Researcher: The target is a VRR-NUC domain-containing protein, and its site features an exposed phenylalanine on a helix, among charged neighbours. We have a nanobody aimed at it.

The target sequence: MARRLEGSIEAAACKKIKAELGVDSLKLNLRGNRGWPDRLFFIPGGRPLLIEFKRPGTEPEPLQVYRHNQLKEWDYAIEVHDTTEGAFRAVARAVEAAQVPKGRGQVAPRARVRRTVR

The starting nanobody: QVQLVESGGGLVQAGGSLRLSCAASGITLSNSMVAWYRQDPGKQRALVARIGADGDTAYDDSVKGRFTISRDNAKNTVHLQMNSLKPEDTAVYYCNAYVRGQRRFYWGQGTQVTVSS

Backbone model:
Amino acid sequence: MARRLEGSIEAAACKKIKAELGVDSLKLNLRGNRGWPDRLFFIPGGRPLLIEFKRPGTEPEPLQVYRHNQLKEWDYAIEVHDTTEGAFRAVARAVEAAQVPKGRGQVAPRARVRRTVR
Amino acid sequence: QVQLVESGGGLVQAGGSLRLSCAASGITLSNSMVAWYRQDPGKQRALVARIGADGDTAYDDSVKGRFTISRDNAKNTVHLQMNSLKPEDTAVYYCNAYVRGQRRFYWGQGTQVTVSS
């Protein structure tokens, strides 16, 4: 029951985020890796946003707090959300924060040239 | 070049109404998520209302029931109808649009709203 509620909020958020912002995400495998965030959002510009989805009114477990602090120490963006709207706004802010003003010290394209095995 | 221009701000007595407009050039707002933000001196801009490309709306709790965001695709504009205005609504209001094909947010220059007691 509780897992369905979290999943419903997460699923709705991912659907709205994809539809409105065009941002894809990946469910992270939690088996054997307790405390890590639920989902990774692929923010344009190569900066992921990690989101932990919680039931409304619940607090993160101590291991989750520890892991979230590690991620922050490593300069990863991580947030905890208990609503679809909260998660949506978080991804929207991340997309905006990642955009570079045109004409200001342009950032090199992130294209990668891979050696082909032929 | 993308440009967003706000209009309709001004001075109004408490209890009055204003209608803000955001006109766009260089993009078509019908396929864009558009929002109104407000900014108080010394603070970060805060979401007031948003309308998605699909027409779904979201409002800050402080304005629900008083403000209505709407889209006029024929005029390529988005409006914020502000009713039952309070002195606390005094701020600079900004139009913000997300262009999905560019994955880019654009901002207008802002319009001042002042609500007197």

Where do they meet?

Modeller: Every structure and binding outcome here is a prediction, with nothing measured. Numbering is sequential along each chain, not an antibody scheme. That phenylalanine is target Phe88, touched by the nanobody's Met33 and Arg50. CDR2 faces target Lys16, Glu20 and Glu85, while CDR3 spans target Leu21, Gly22, Pro44 and the stretch from Ala92 to Val100.

Researcher: What does p.Arg104Tyr/p.Phe105Asp do in CDR3?

Modeller: It is predicted to impair binding severely. Binder Arg104 hydrogen-bonded to the target's Val100 backbone, and Phe105 rested on target Ala92, Val95 and Glu96. The candidate has no reliable pose. A carboxylate probably suits that partly greasy, partly acidic patch poorly, though neither edit is isolated.

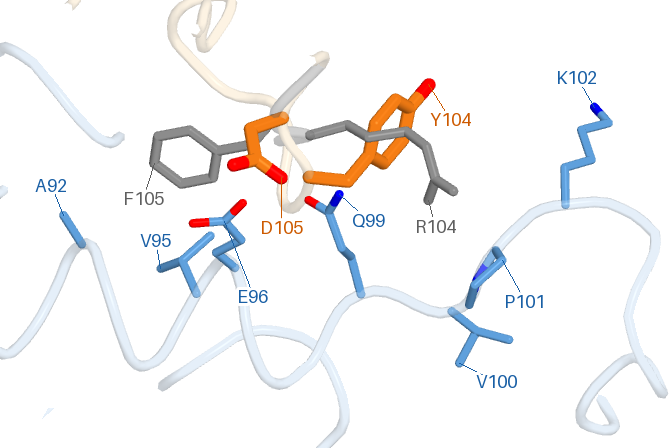
p.Arg104Tyr/p.Phe105Asp overlaid on the earlier pose near target Val95 and Val100, with old side chains gray, new ones orange and target residues blue. The close-ups each come from a single predicted structure, whose polar contacts are dashed; the discussion ignores those that don't recur across predictions.

Researcher: And p.Arg100Trp/p.Phe105Tyr?

Modeller: This pair is predicted to impair binding greatly. Binder Arg100 hydrogen-bonded to the backbone of target Lys18 and Ala19, which a rigid indole may struggle to do. Without a dependable pose, I cannot separate that from the hydroxyl added at 105.

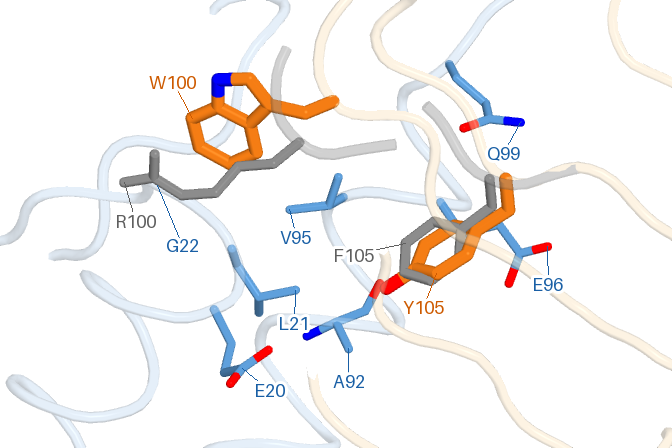
p.Arg100Trp/p.Phe105Tyr overlaid on the earlier pose, near target Gly22 and Val95.

Researcher: What about p.Arg103Ala/p.Arg104Asp?

Modeller: Binding is predicted to be badly impaired, and the placement becomes uncertain. Binder Arg103 reached target Gly22 and Pro44, and Arg104 reached Gln99 and Val100. Shortening both side chains and making the loop more negative plausibly undermines those contacts.

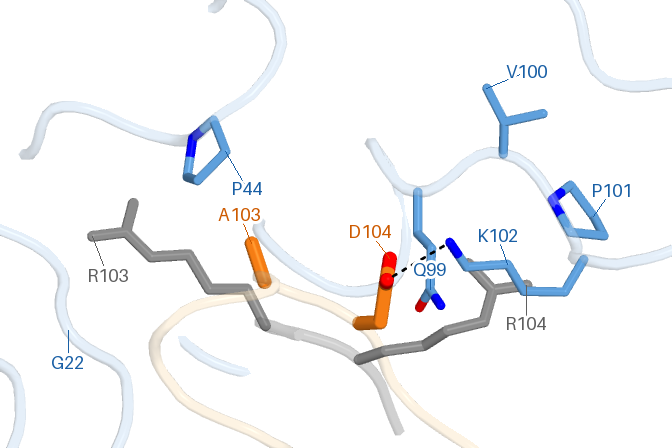
p.Arg103Ala/p.Arg104Asp beside target Pro44 and Val100.

Researcher: How does p.Met33Leu/p.Ala58Tyr fare, in CDR1 and CDR2?

Modeller: It is predicted to improve binding and becomes the current lead. Leucine keeps methionine's contact with target Phe88. Where alanine only grazed target Glu85, tyrosine lies against it and hydrogen-bonds to Arg89. The added coverage may help, but the edits share the credit.

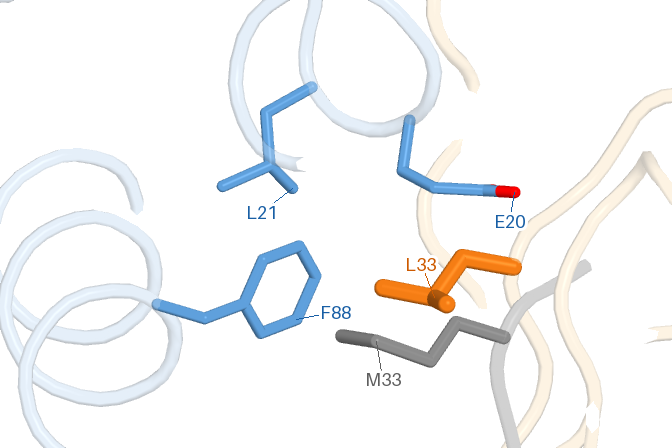
p.Met33Leu beside target Phe88.

Researcher: From there, p.Tyr58His/p.Tyr98Asn/p.Phe105Tyr?

Modeller: The combination is predicted to impair binding sharply, leaving no trustworthy pose. It alters the binder's rings against target Glu85, Leu21 and Val95 all at once, so the cause cannot be localised.

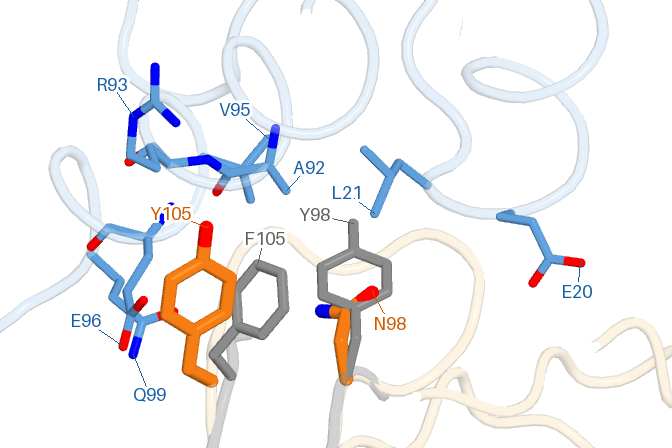
p.Tyr98Asn/p.Phe105Tyr overlaid on the earlier pose, near target Leu21 and Val95.

Researcher: And p.Arg100Trp/p.Phe105His?

Modeller: It is predicted to impair binding heavily. No convincing pose replaces the old contacts with target Ala19 and Val95. Histidine is smaller and more polar than phenylalanine, but the tryptophan could equally be responsible.

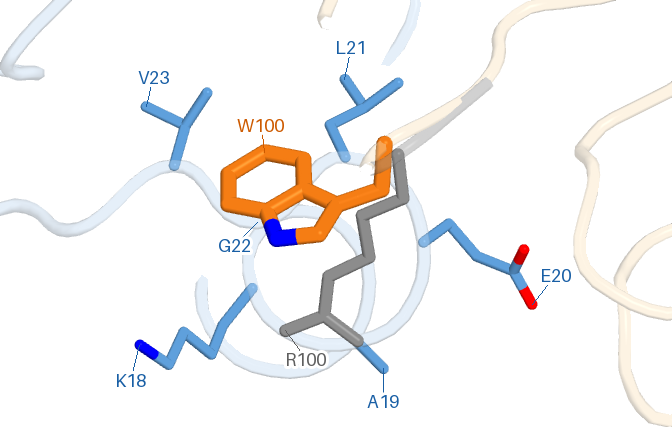
p.Arg100Trp overlaid on the earlier pose, near target Ala19 and Gly22.

Researcher: What happens with p.Arg103Phe alone?

Modeller: It is predicted to improve binding, so the current lead now carries it alongside Leu33 and Tyr58. In the previous lead, this arginine touched only target Pro44, whereas phenylalanine covers Gly22, Val23 and Pro44. A flat ring seems to suit that uncharged surface, where glycine leaves the backbone accessible.

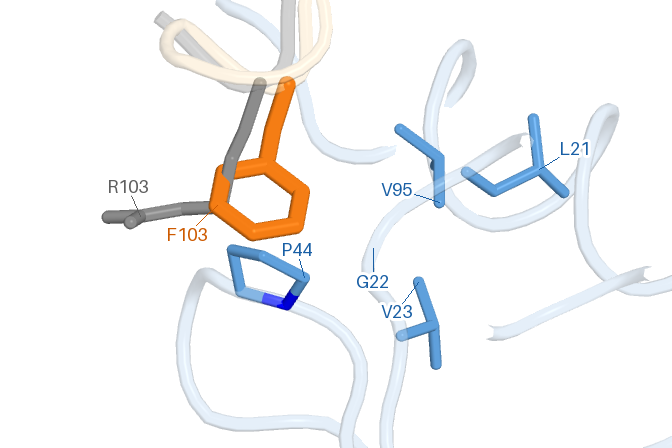
p.Arg103Phe beside target Gly22, Val23 and Pro44.

Researcher: And p.Leu29Val in CDR1?

Modeller: Predicted binding is essentially unchanged. Neither side chain makes lasting contact with the target, and the edit is not kept.

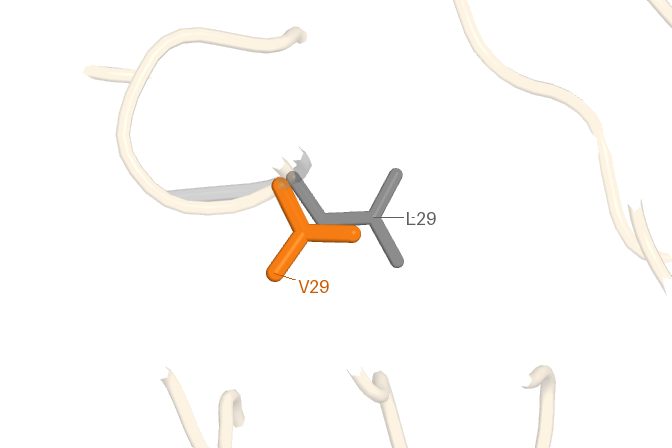
p.Leu29Val, with no target residue close enough to draw.

Researcher: What about p.Gly52Leu in CDR2?

Modeller: It is predicted to leave binding about the same, so glycine stays. Glycine merely brushed target Glu20, while leucine reaches Lys16, Glu20 and Phe88. The contacts don't explain why that brings no gain.

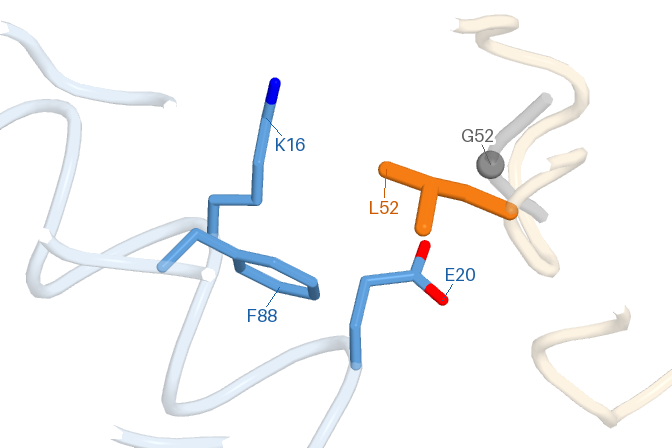
p.Gly52Leu beside target Lys16, Glu20 and Phe88.

Researcher: How about p.Phe103Ile/p.Arg104Tyr?

Modeller: Together they are predicted to impair binding. Isoleucine keeps target Pro44 but loses Gly22 and Val23. Tyrosine retains the backbone hydrogen bond to target Val100 and adds contacts with Gln99 and Lys102. Those may not make up for the missing ring at 103, or losing the arginine may carry its own cost.

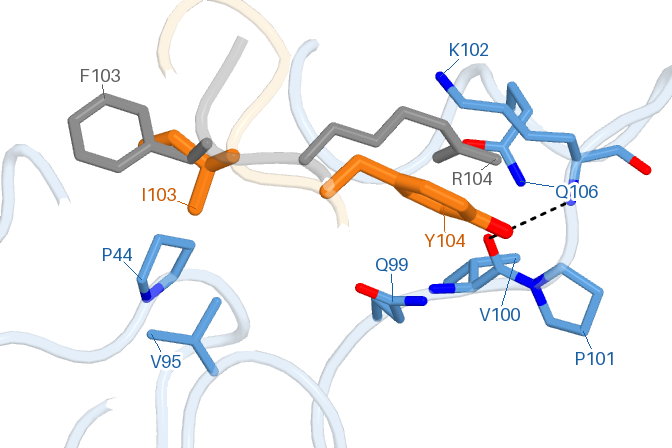
p.Phe103Ile/p.Arg104Tyr beside target Pro44, Val100 and Lys102.

Researcher: And p.Tyr98Met in CDR3?

Modeller: That single edit is predicted to impair binding drastically. Tyrosine lay against target Leu21 and Val95 and hydrogen-bonded to the Leu21 backbone. Methionine keeps only the nonpolar contact with Leu21, which suggests that a greasy side chain alone is insufficient.

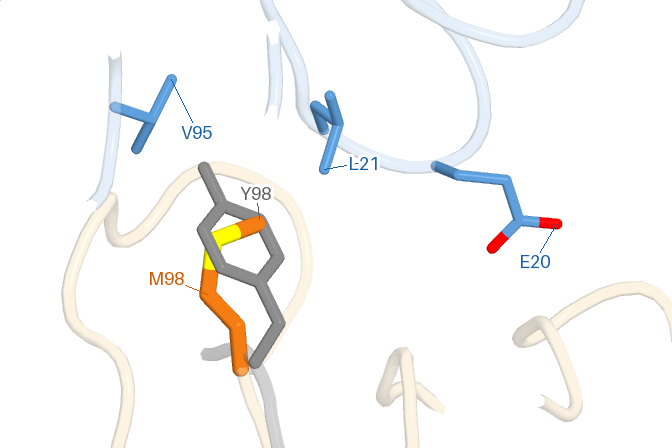
p.Tyr98Met beside target Leu21 and Val95.

Researcher: What comes of p.Asp54Leu/p.Tyr58Asn/p.Phe105Tyr?

Modeller: Binding is predicted to be greatly impaired. Leu54 removes a charge repulsion with target Glu20 but also loses a backbone hydrogen bond to it. Asn58 trades packing on target Glu85 for a hydrogen bond, and Tyr105 does likewise at Ala92. Binder Trp107 also stops resting on target Glu96. The new polar bonds may be poor compensation for lost packing.

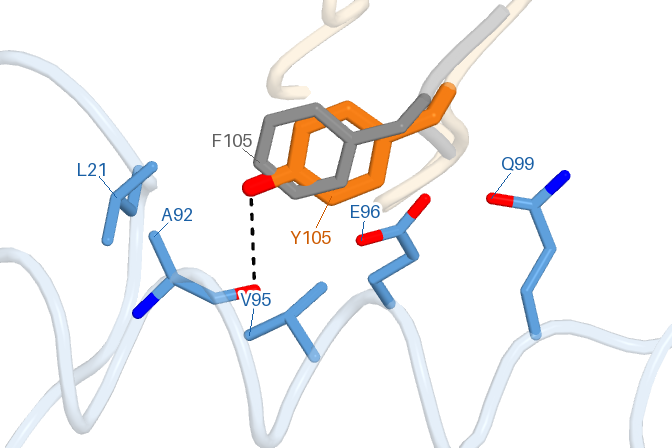
p.Phe105Tyr beside target Ala92, Val95 and Glu96.

Researcher: And p.Gly52Leu/p.Tyr58Ala/p.Phe103Leu?

Modeller: This candidate is predicted to impair binding. Ala58 scarcely reaches target Glu85, Leu103 holds only Pro44, and binder Arg50 loses contact with target Phe88. Leu52 makes the same contacts as when it was neutral alone, so the missing rings are the likelier cause.

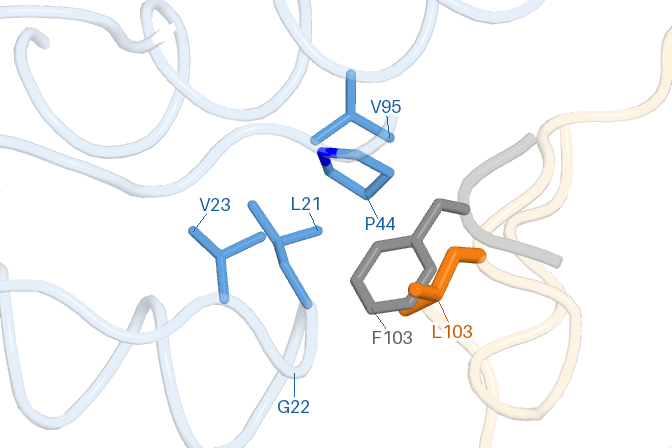
p.Phe103Leu beside target Gly22, Val23 and Pro44.

Researcher: What about p.Asp56Asn/p.Tyr58Arg in CDR2?

Modeller: The edits are predicted to impair binding severely, and no credible pose emerges. Asparagine cannot keep aspartate's salt bridge to target Lys16, and arginine replaces the ring on target Glu85 with a positive charge near Arg89. Either could contribute.

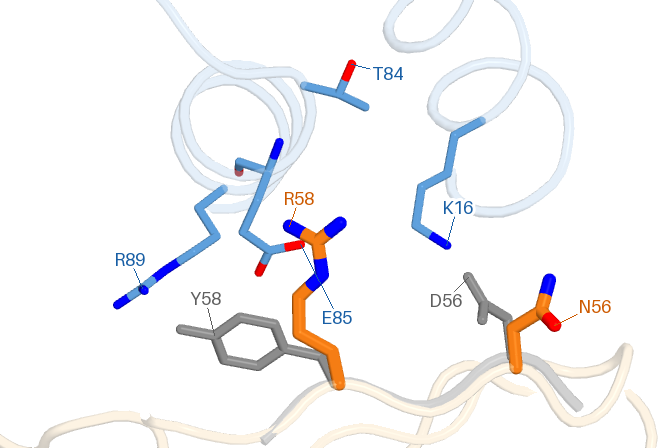
p.Asp56Asn/p.Tyr58Arg overlaid on the earlier pose, near target Lys16, Glu85 and Arg89.

Researcher: And p.Tyr98Asn by itself?

Modeller: It is predicted to impair binding by a wide margin. Asparagine hardly reaches target Glu20 and Leu21, and both the backbone hydrogen bond and the Val95 contact disappear. Taken with the methionine result, this suggests the position needs tyrosine's combination of reach, ring and hydroxyl.

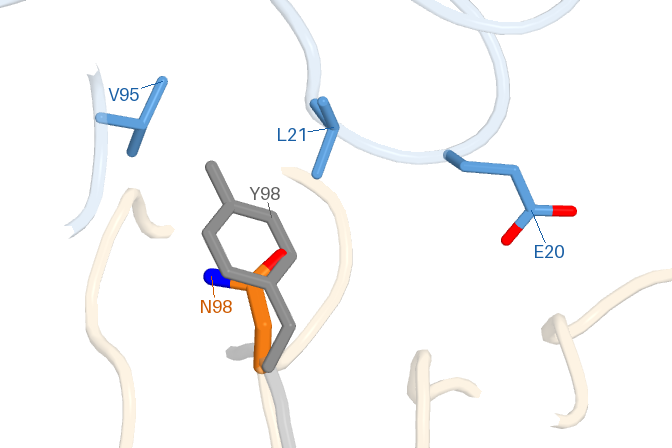
p.Tyr98Asn beside target Glu20, Leu21 and Val95.

Researcher: How does p.Phe103Tyr compare?

Modeller: Predicted binding holds about level, and phenylalanine stays. Tyrosine still covers target Gly22 and Pro44, giving up Val23 while hydrogen-bonding to the Gly22 backbone. The shared ring appears to be what matters.

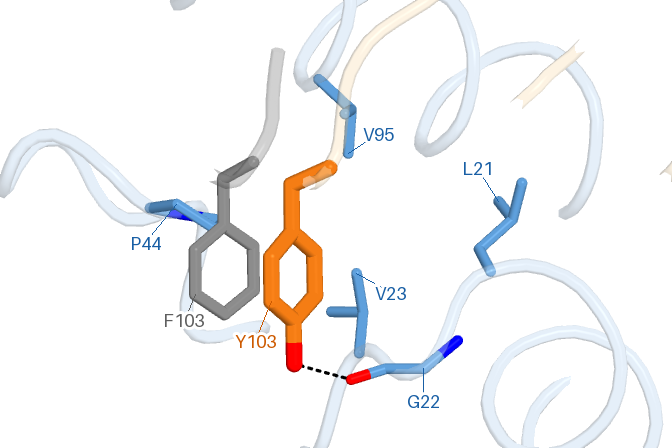
p.Phe103Tyr beside target Gly22, Val23 and Pro44.

Researcher: What about p.Val99Arg/p.Arg100Lys/p.Gly101Ser in CDR3?

Modeller: These are predicted to improve binding, and all join the current lead. In the previous lead, Arg100 lay against target Glu20 and Leu21. Lysine instead touches Leu21 and Gly22 and hydrogen-bonds to the Ala19 backbone, near a helix end where carbonyls welcome a positive charge. Positions 99 and 101 make no steady target contact before or after, but could influence the loop's shape, so lysine cannot take sole credit.

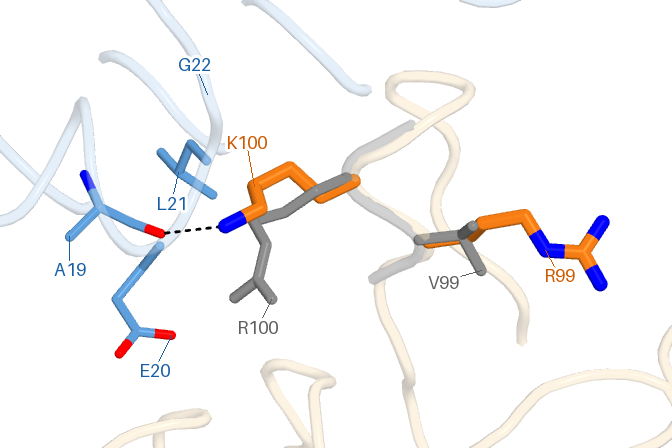
p.Val99Arg/p.Arg100Lys beside target Ala19, Leu21 and Gly22.

Researcher: And p.Gly52Tyr?

Modeller: It is predicted to make little difference to binding and is not kept. Unlike glycine, tyrosine lies against target Lys16, Glu20 and Phe88 and hydrogen-bonds to Glu85. As with leucine, extra contact here yields no evident benefit.

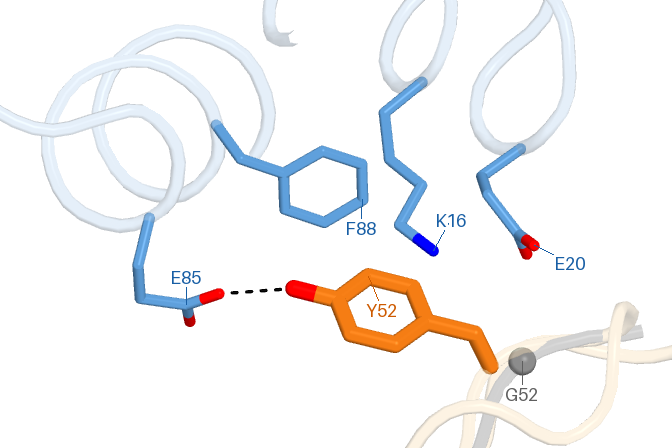
p.Gly52Tyr beside target Lys16, Glu20, Glu85 and Phe88.

Researcher: Which design comes out best overall?

Modeller: The one carrying p.Met33Leu/p.Ala58Tyr/p.Val99Arg/p.Arg100Lys/p.Gly101Ser/p.Arg103Phe. It is predicted to improve binding greatly over the start, and its interface is modelled with confidence.

Its sequence: QVQLVESGGGLVQAGGSLRLSCAASGITLSNSLVAWYRQDPGKQRALVARIGADGDTYYDDSVKGRFTISRDNAKNTVHLQMNSLKPEDTAVYYCNAYRKSQFRFYWGQGTQVTVSS

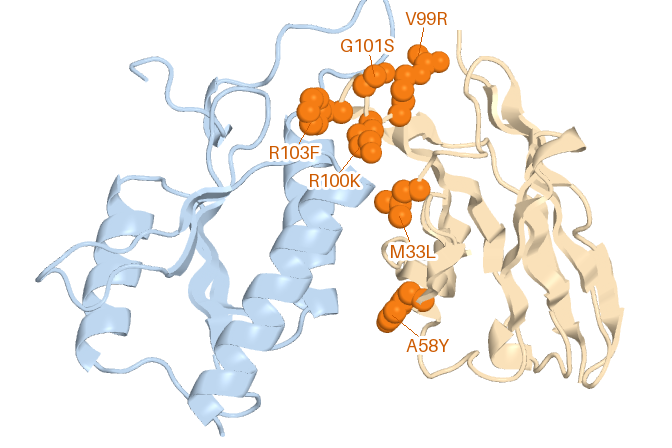
The final complex, with the target pale blue, the binder pale orange and side chains that differ from the start as orange spheres.

Researcher: So what does this target want from a binder?

Modeller: The predictions favor aromatic rings in CDR3. The clearest cases are Tyr98, spanning target Leu21 and Val95 with a backbone hydrogen bond, and phenylalanine or tyrosine at 103, over target Gly22 and Pro44. They also favor keeping Phe105 on target Ala92, Val95 and Glu96, though it was only ever changed alongside other positions.

With that same caveat, they favor Leu33 on target Phe88, Tyr58 on Glu85, Asp56 paired with Lys16, and a flexible, positive side chain at 100 near the Ala19 backbone. Binder Arg50 and Trp107 also engage target Glu85 and Glu96 respectively, but neither was varied.

Avoid replacing Tyr98 with a smaller or purely greasy side chain. Be wary of tryptophan at 100, aspartate at 104 or 105, and removing the rings at 58 and 103, all of which appeared in candidates with poorer predicted binding. Extra bulk at 52 is tolerated but brings no predicted gain.